The target was the EthD domain-containing protein from Sordariomycetes.

Target sequence: MTYSVLIFTYRKPGTTPEQFRAHYESSHVPLIKEIVGKHFPLSHTRRYIHRTVGKAEGTERNAKSPASVLMGTQADFEYDALAELTFPDVGAFQTFFSIAQQPKNAARIAADEEKFLDRSKTSAVIVGETLVATK

Starting nanobody, numbered sequentially along the chain: QVQLQESGGGLVQPGGSLRLSCAASGFTFSSYGMSWVRQAPGEGREWVSSIPASPDFTYYADSVKGRFTIARDNVKNTLYLLMDSLKSDDTAVYYCARSPFLYGSDSWGQGTQVTVSS

Co-folded model of the target and the binder:
């Protein structure tokens, strides 16, 4: 069974959704790949909340960058991206994690995150099951 | 302010056991993942074990897997490391760390010395 985790990230205060996406794609993911090498997950998927320029009620951080909400409220979508990392098994995830936690690697990752993330808001959770219904 | 205080280190013979504790204060302990990291004389820091905020899984470096057990008590705000079958290579200062997932540690204790020698 594959092992997956979800990571919810929030753009650094004072940055735009576009600046956040650009840094995540052009700098952060390549840095992670450089650091962990062959231990990079089978997939690292980023899904960016669609935002527009405008005014929104019910959110301070996104008051000028409302999410395109289909159901729910602006407060339900304060994060800017949802990433999913998928590994072959928990052992593969553990190896990835141990490399990222080595002090010099962790320092490089943290320094890059400070450029585009609100690190106080970052959260992650283990995925229980992934089930797919297809046409 | 985040405070982490390790205890329980000492001198032990090979094959022996120790339990390390880390008292945490200044933050909502139950909301954070926690780690143990060690540093042997003249070496860099080596990650040992981690436990997430929801302790469904525990994670171990290959060098300690099967011998060490990480645990947490969210009522007492305390992190533990149960070390069994200790080897001389386990001699190090052991640090308790608050560890956001995938982003390294952002706070550290002062460490407790573990010495394994005959």
């Amino acid at each position: 069974m594959t092992y997956s985790v979800l990571i919810f990230t929030y753009r650094k205060p004072g940055t735009t959704p576009e600046q956040f996406r650009a840094h995540y794609e052009s700098s952060h993911v390549p840095l992670i790949k450089e650091i962990v090498g062959k231990h990079f997950p089978l997939s690292h998927t980023r899904r960016y909340i669609h935002r527009t320029v405008g005014k929104a009620e019910g959110t301070e951080r996104n008051a000028k960058s409302p999410a395109s909400v289909l159901m729910g409220t602006q407060a339900d979508f304060e994060y800017d991206a949802l990433a999913e990392l998928t590994f072959p098994d928990v052992g593969a995830f553990q190896t990835f994690f141990s490399i990222a936690q080595q002090p010099k690697n962790a320092a490089r990752i943290a320094a890059d995150e400070e450029k585009f993330l609100d690190r106080s808001k970052t959260s992650a959770v283990i995925v229980g099951e992934t089930l797919v219904a297809t046409k | 302010q985040v405070q982490l205080q390790e205890s329980g280190g000492g001198l032990v013979q090979p094959g022996g056991s120790l339990r390390l504790s880390c008292a945490a204060s200044g933050f909502t302990f139950s909301s954070y993942g926690m780690s143990w990291v060690r540093q042997a004389p003249g070496e860099g820091r080596e990650w040992v074990s981690s436990i997430p905020a929801s302790p469904d899984f525990t994670y171990y470096a290959d060098s300690v897997k099967g011998r060490f057990t990480i645990a947490r008590d969210n009522v007492k705000n305390t992190l533990y490391l149960l070390m069994d079958s200790l080897k001389s290579d386990d001699t190090a200062v052991y640090y308790c760390a608050r560890s956001p997932f995938l982003y390294g540690s952002d706070s550290w204790g002062q460490g407790t010395q573990v010495t394994v020698s005959s």

Every structure and binding outcome described here was computed, and none was measured.

The first variant changed S to Y at position 105, in the binder's CDR3, and predicted binding was greatly improved. Serine had only grazed target Q101. Tyrosine hydrogen-bonded to the backbone of that residue and lay against target Q101, P103 and A106, while binder W47 gained contact with target Q102. The large ring probably covered a helical surface beyond the reach of serine. This variant became the incumbent, the design on which further substitutions were made and judged.

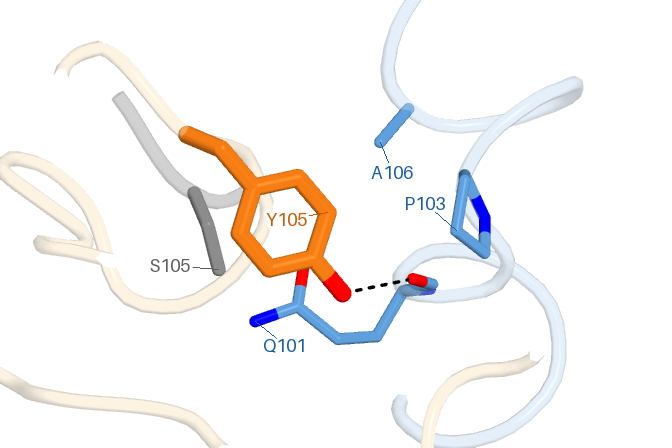
S to Y at position 105, with the old side chain gray, the new one orange, and target Q101, P103 and A106 blue. These views use one predicted model apiece and draw its polar contacts as dashes; a bond that most other predictions lack is treated as absent in the text.

Next door, G to T at position 104 reduced predicted binding. The glycine backbone had hydrogen-bonded to target Q101, whereas threonine merely brushed target Q101 and R119. A branched residue may have disfavored the loop shape that glycine allowed.

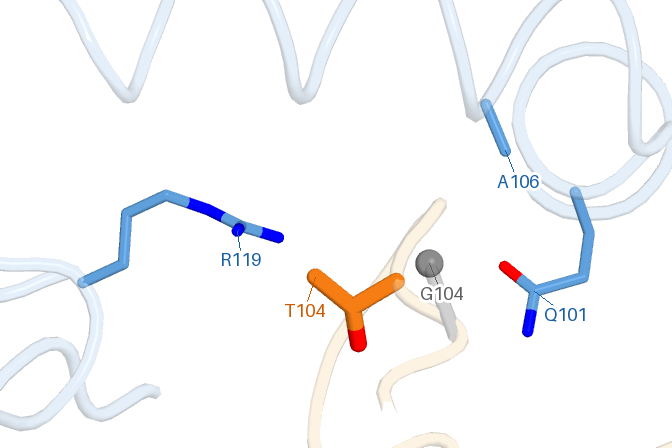
G to T at position 104, with target Q101, A106 and R119.

With Y to Q at position 105, predicted binding was greatly reduced. Glutamine formed a hydrogen bond to target Q101 but lost the ring's packing against Q101, P103 and A106. A polar contact alone seemed a poor replacement for that coverage.

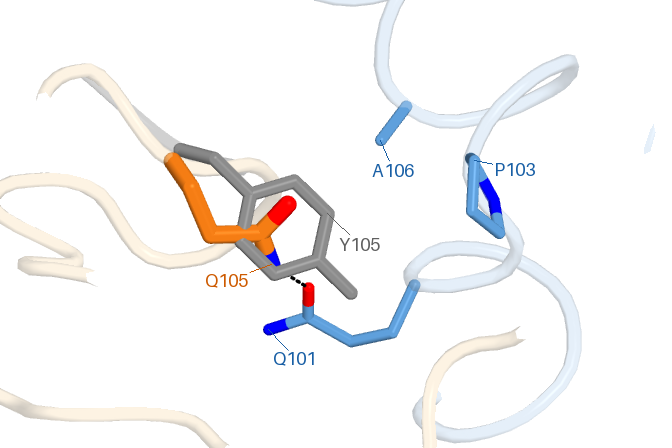
Y to Q at position 105, with target Q101, P103 and A106.

Substituting Y to T at position 105 also greatly reduced predicted binding. The variant could not be placed reliably on the target, so its contacts offered no explanation, although threonine was presumably too short to stand in for the ring.

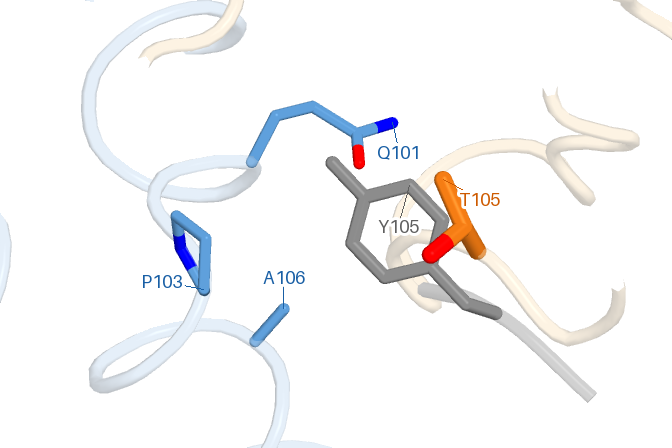
Y to T at position 105, with target Q101, P103 and A106.

Elsewhere in CDR3, S to I at position 99 left predicted binding essentially unchanged, and the incumbent stood. Serine had lightly touched target Q101, and isoleucine added only a glancing contact with target F97. The links from binder W47 to target Q102 and from binder S50 to target Q101 disappeared, which suggested that neither was essential.

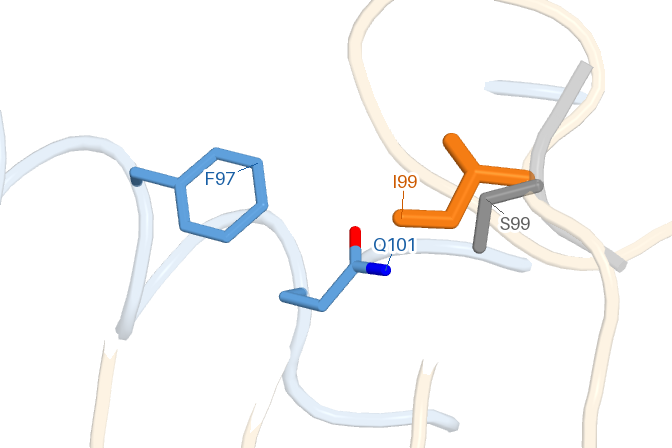
S to I at position 99, with target F97 and Q101.

After Y to K at position 103, in the same loop, predicted binding was again about unchanged. Tyrosine had rested against target A100, Q101 and I109. Lysine instead formed a salt bridge with target E113, touched T122 and made a backbone hydrogen bond with R119, while binder F101 and L102 gained contacts with target phenylalanines. One set of interactions apparently offset the other, and the substitution was not kept.

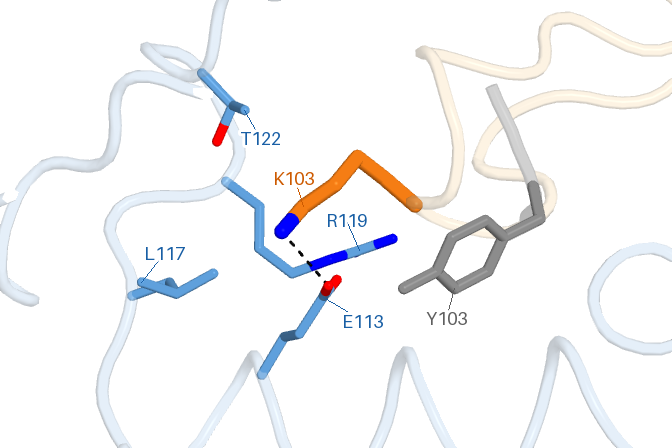
Y to K at position 103, with the old binder overlaid on the new pose beside target E113, L117, R119 and T122.

In CDR1, S to T at position 35 reduced predicted binding. The serine's hydrogen bond to target Q101 dwindled to a faint contact, and binder S50 and G104 lost their hydrogen bonds to the same residue. Threonine retained a hydroxyl, but its extra methyl group may have crowded this polar cluster.

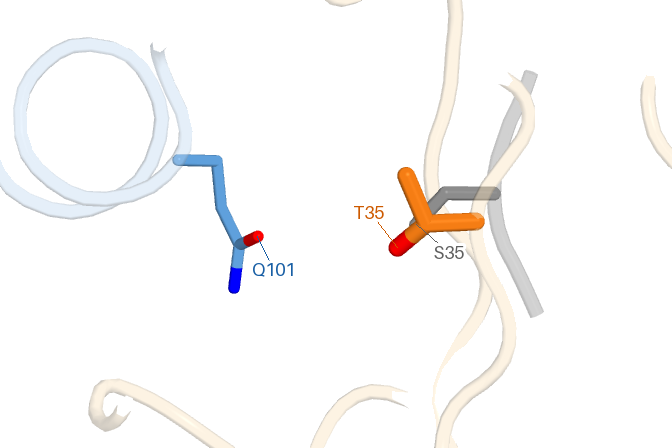
S to T at position 35, with target Q101.

The variant carrying S to Y at position 35 showed greatly reduced predicted binding. No dependable bound arrangement emerged to show what became of the hydrogen bond to target Q101. A site too tight for a ring was a plausible cause.

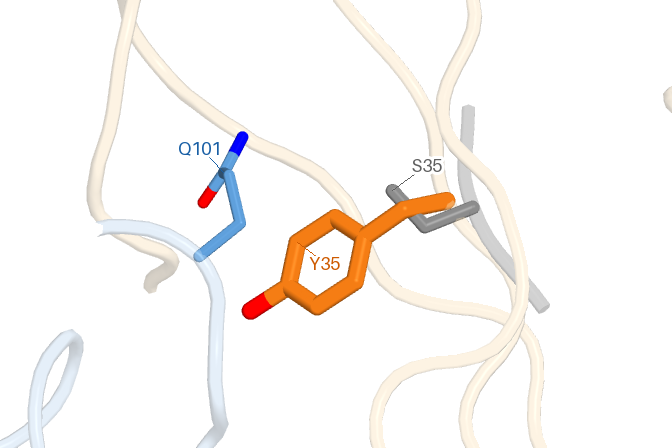
S to Y at position 35, with target Q101.

Changing Y to F at position 103 improved predicted binding. Phenylalanine kept the contacts with target A100 and I109, gave up Q101 and settled against F96 and F97. Binder V37 also met target P103, and binder L102 regained target I7, although Y105 no longer reached target A106. Without its hydroxyl, the ring probably fitted better among the target's nonpolar side chains. The new incumbent carried both F103 and Y105.

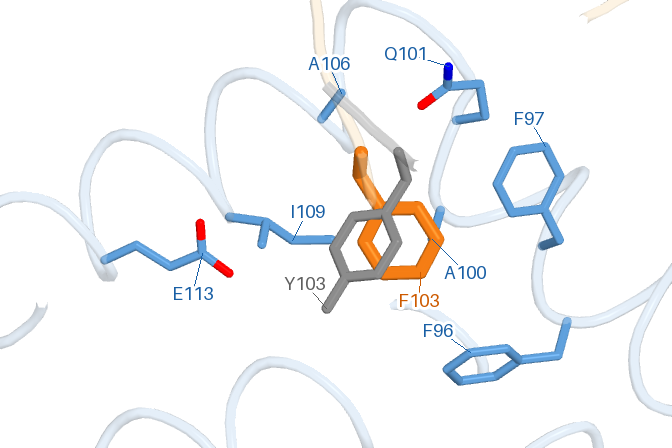
Y to F at position 103, with target F96, F97, A100, Q101, A106, I109 and E113.

For S to E at position 99, predicted binding was reduced. Glutamate turned a marginal contact with target Q101 into a hydrogen bond, but binder V37 parted from target P103. Since isoleucine had been tolerated here, the cost of partly burying a charge was a likelier explanation than size.

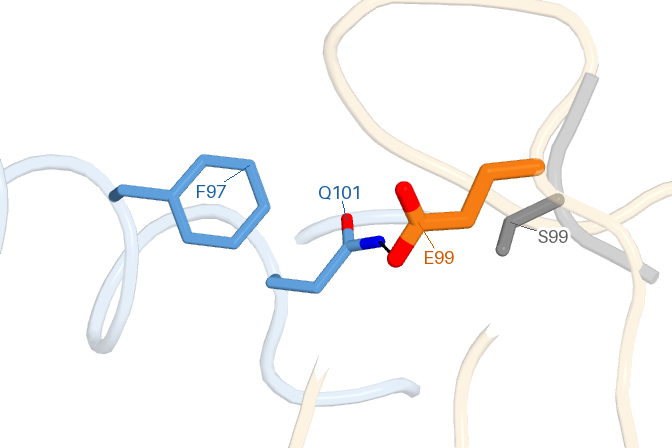
S to E at position 99, with target F97 and Q101.

The CDR3 substitution L to Y at position 102 greatly reduced predicted binding. Leucine had nestled against I7 on a target strand, while tyrosine found no lasting partner. Neighboring binder F101 also shifted from target R119 to A124. The longer, rigid side chain with its polar tip probably could not fit where leucine had.

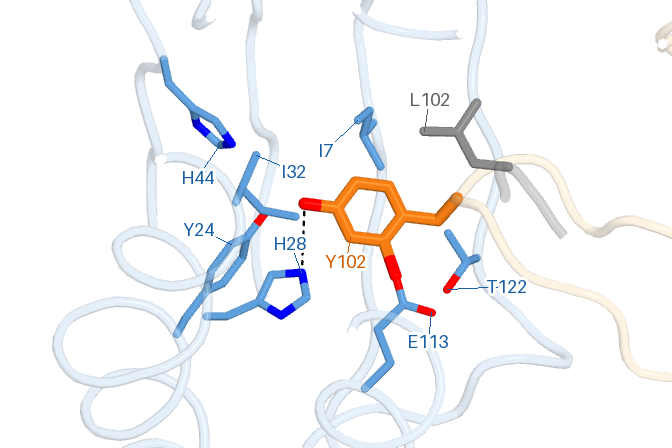
L to Y at position 102, with target I7, Y24, H28, I32, H44, E113 and T122.

When the substitution was Y to H at position 105, predicted binding was greatly reduced. Histidine hydrogen-bonded to target Q101 but did not reproduce tyrosine's packing against Q101 and P103, and binder V37 and L102 lost their contacts with target P103 and I7. A smaller, more polar ring appeared insufficient.

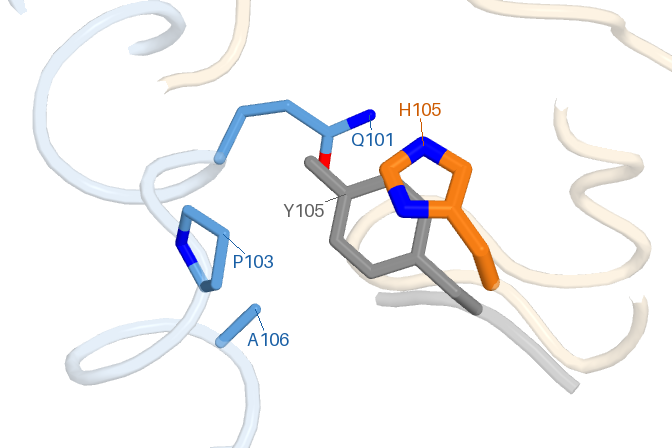
Y to H at position 105, with target Q101, P103 and A106.

Y to N at position 105 likewise left predicted binding greatly reduced. Asparagine held no consistent contact with the target, giving up both the backbone hydrogen bond to Q101 and the packing against Q101 and P103. This agreed with the inference that the position needed tyrosine's reach and broad face.

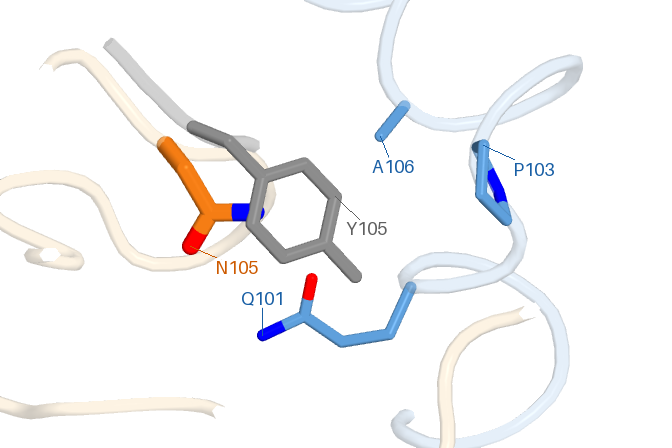
Y to N at position 105, with target Q101, P103 and A106.

With S to L at position 35, predicted binding was greatly reduced. In this incumbent serine only skimmed target Q101, as did leucine, so the direct contacts explained little. However, binder V37 lost target P103 and binder W47 lost target Q102. Together with the threonine and tyrosine variants, this suggested that added bulk here disturbed the surrounding interface.

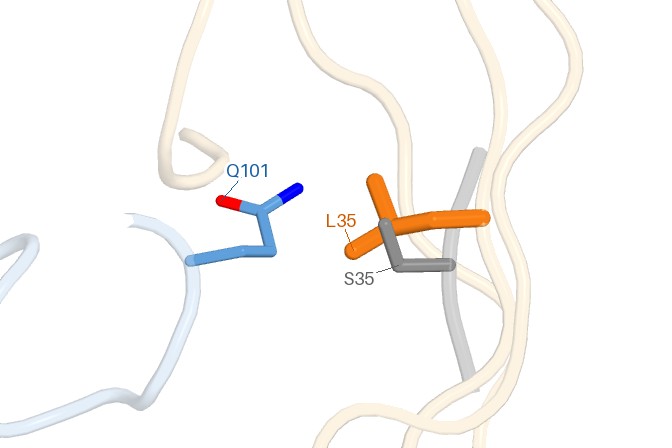
S to L at position 35, with target Q101.

In CDR2, F to Y at position 57 left predicted binding effectively unchanged and was not retained. Both rings leaned on I126 in a target strand, and the added hydroxyl gained no partner.

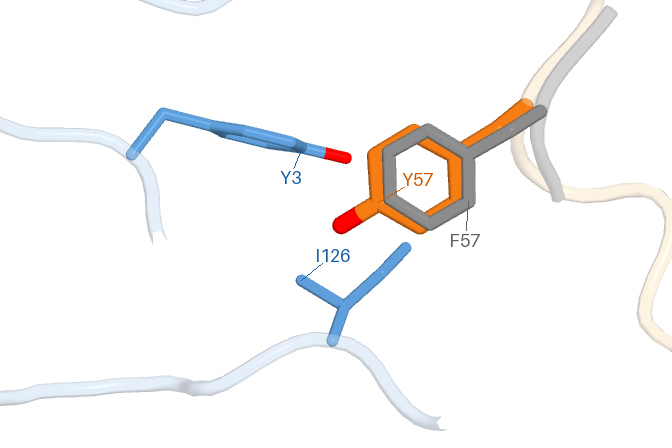
F to Y at position 57, with target Y3 and I126.

Substituting F to L at position 57 improved predicted binding, and this variant became the incumbent. Leucine sat against target I126 just as phenylalanine had, so the contacts did not explain the gain. The smaller aliphatic side chain may simply have fitted more comfortably.

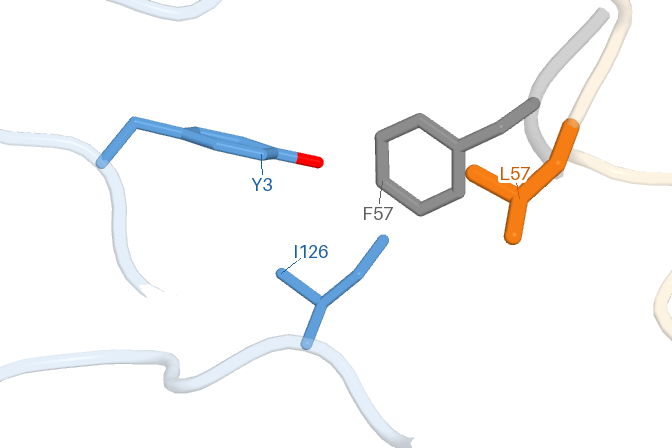
F to L at position 57, with target Y3 and I126.

The best design overall combined L57, F103 and Y105. Its predicted binding was greatly improved over the starting nanobody, and its interface was modelled with confidence.

Its sequence: QVQLQESGGGLVQPGGSLRLSCAASGFTFSSYGMSWVRQAPGEGREWVSSIPASPDLTYYADSVKGRFTIARDNVKNTLYLLMDSLKSDDTAVYYCARSPFLFGYDSWGQGTQVTVSS

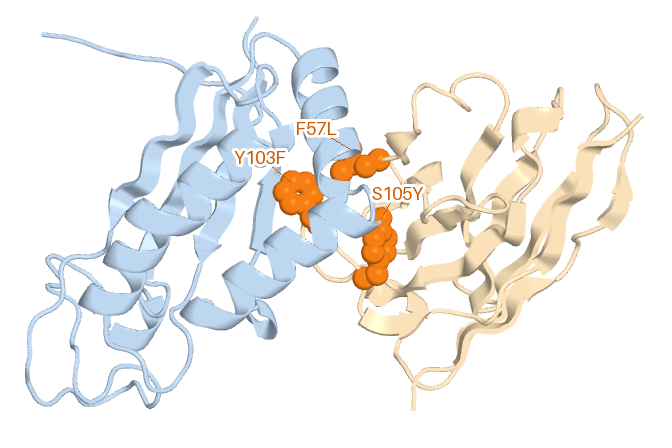
The whole final complex, with the target pale blue, the binder pale orange and the side chains that differ from the start as orange spheres.

The predictions favored a binder that covered the target's helical surface from F93 to P103 with aromatic side chains. Tyrosine at binder position 105 gave the largest gain, pairing a hydrogen bond to the target Q101 backbone with packing against P103. Phenylalanine at 103 suited target F96, F97 and A100, while leucines at 102 and 57 suited the target's strand residues I7 and I126. Binder V37, R45, W47, S50, Y59 and F101 completed the interface but were never varied, so their preferences remained unknown.

Around target Q101, the predictions favored keeping the binder compact, with serine at 35 and glycine at 104. They disfavored added bulk at those two sites, glutamate at 99, tyrosine at 102 and smaller polar replacements for Y105, even ones that still formed a hydrogen bond.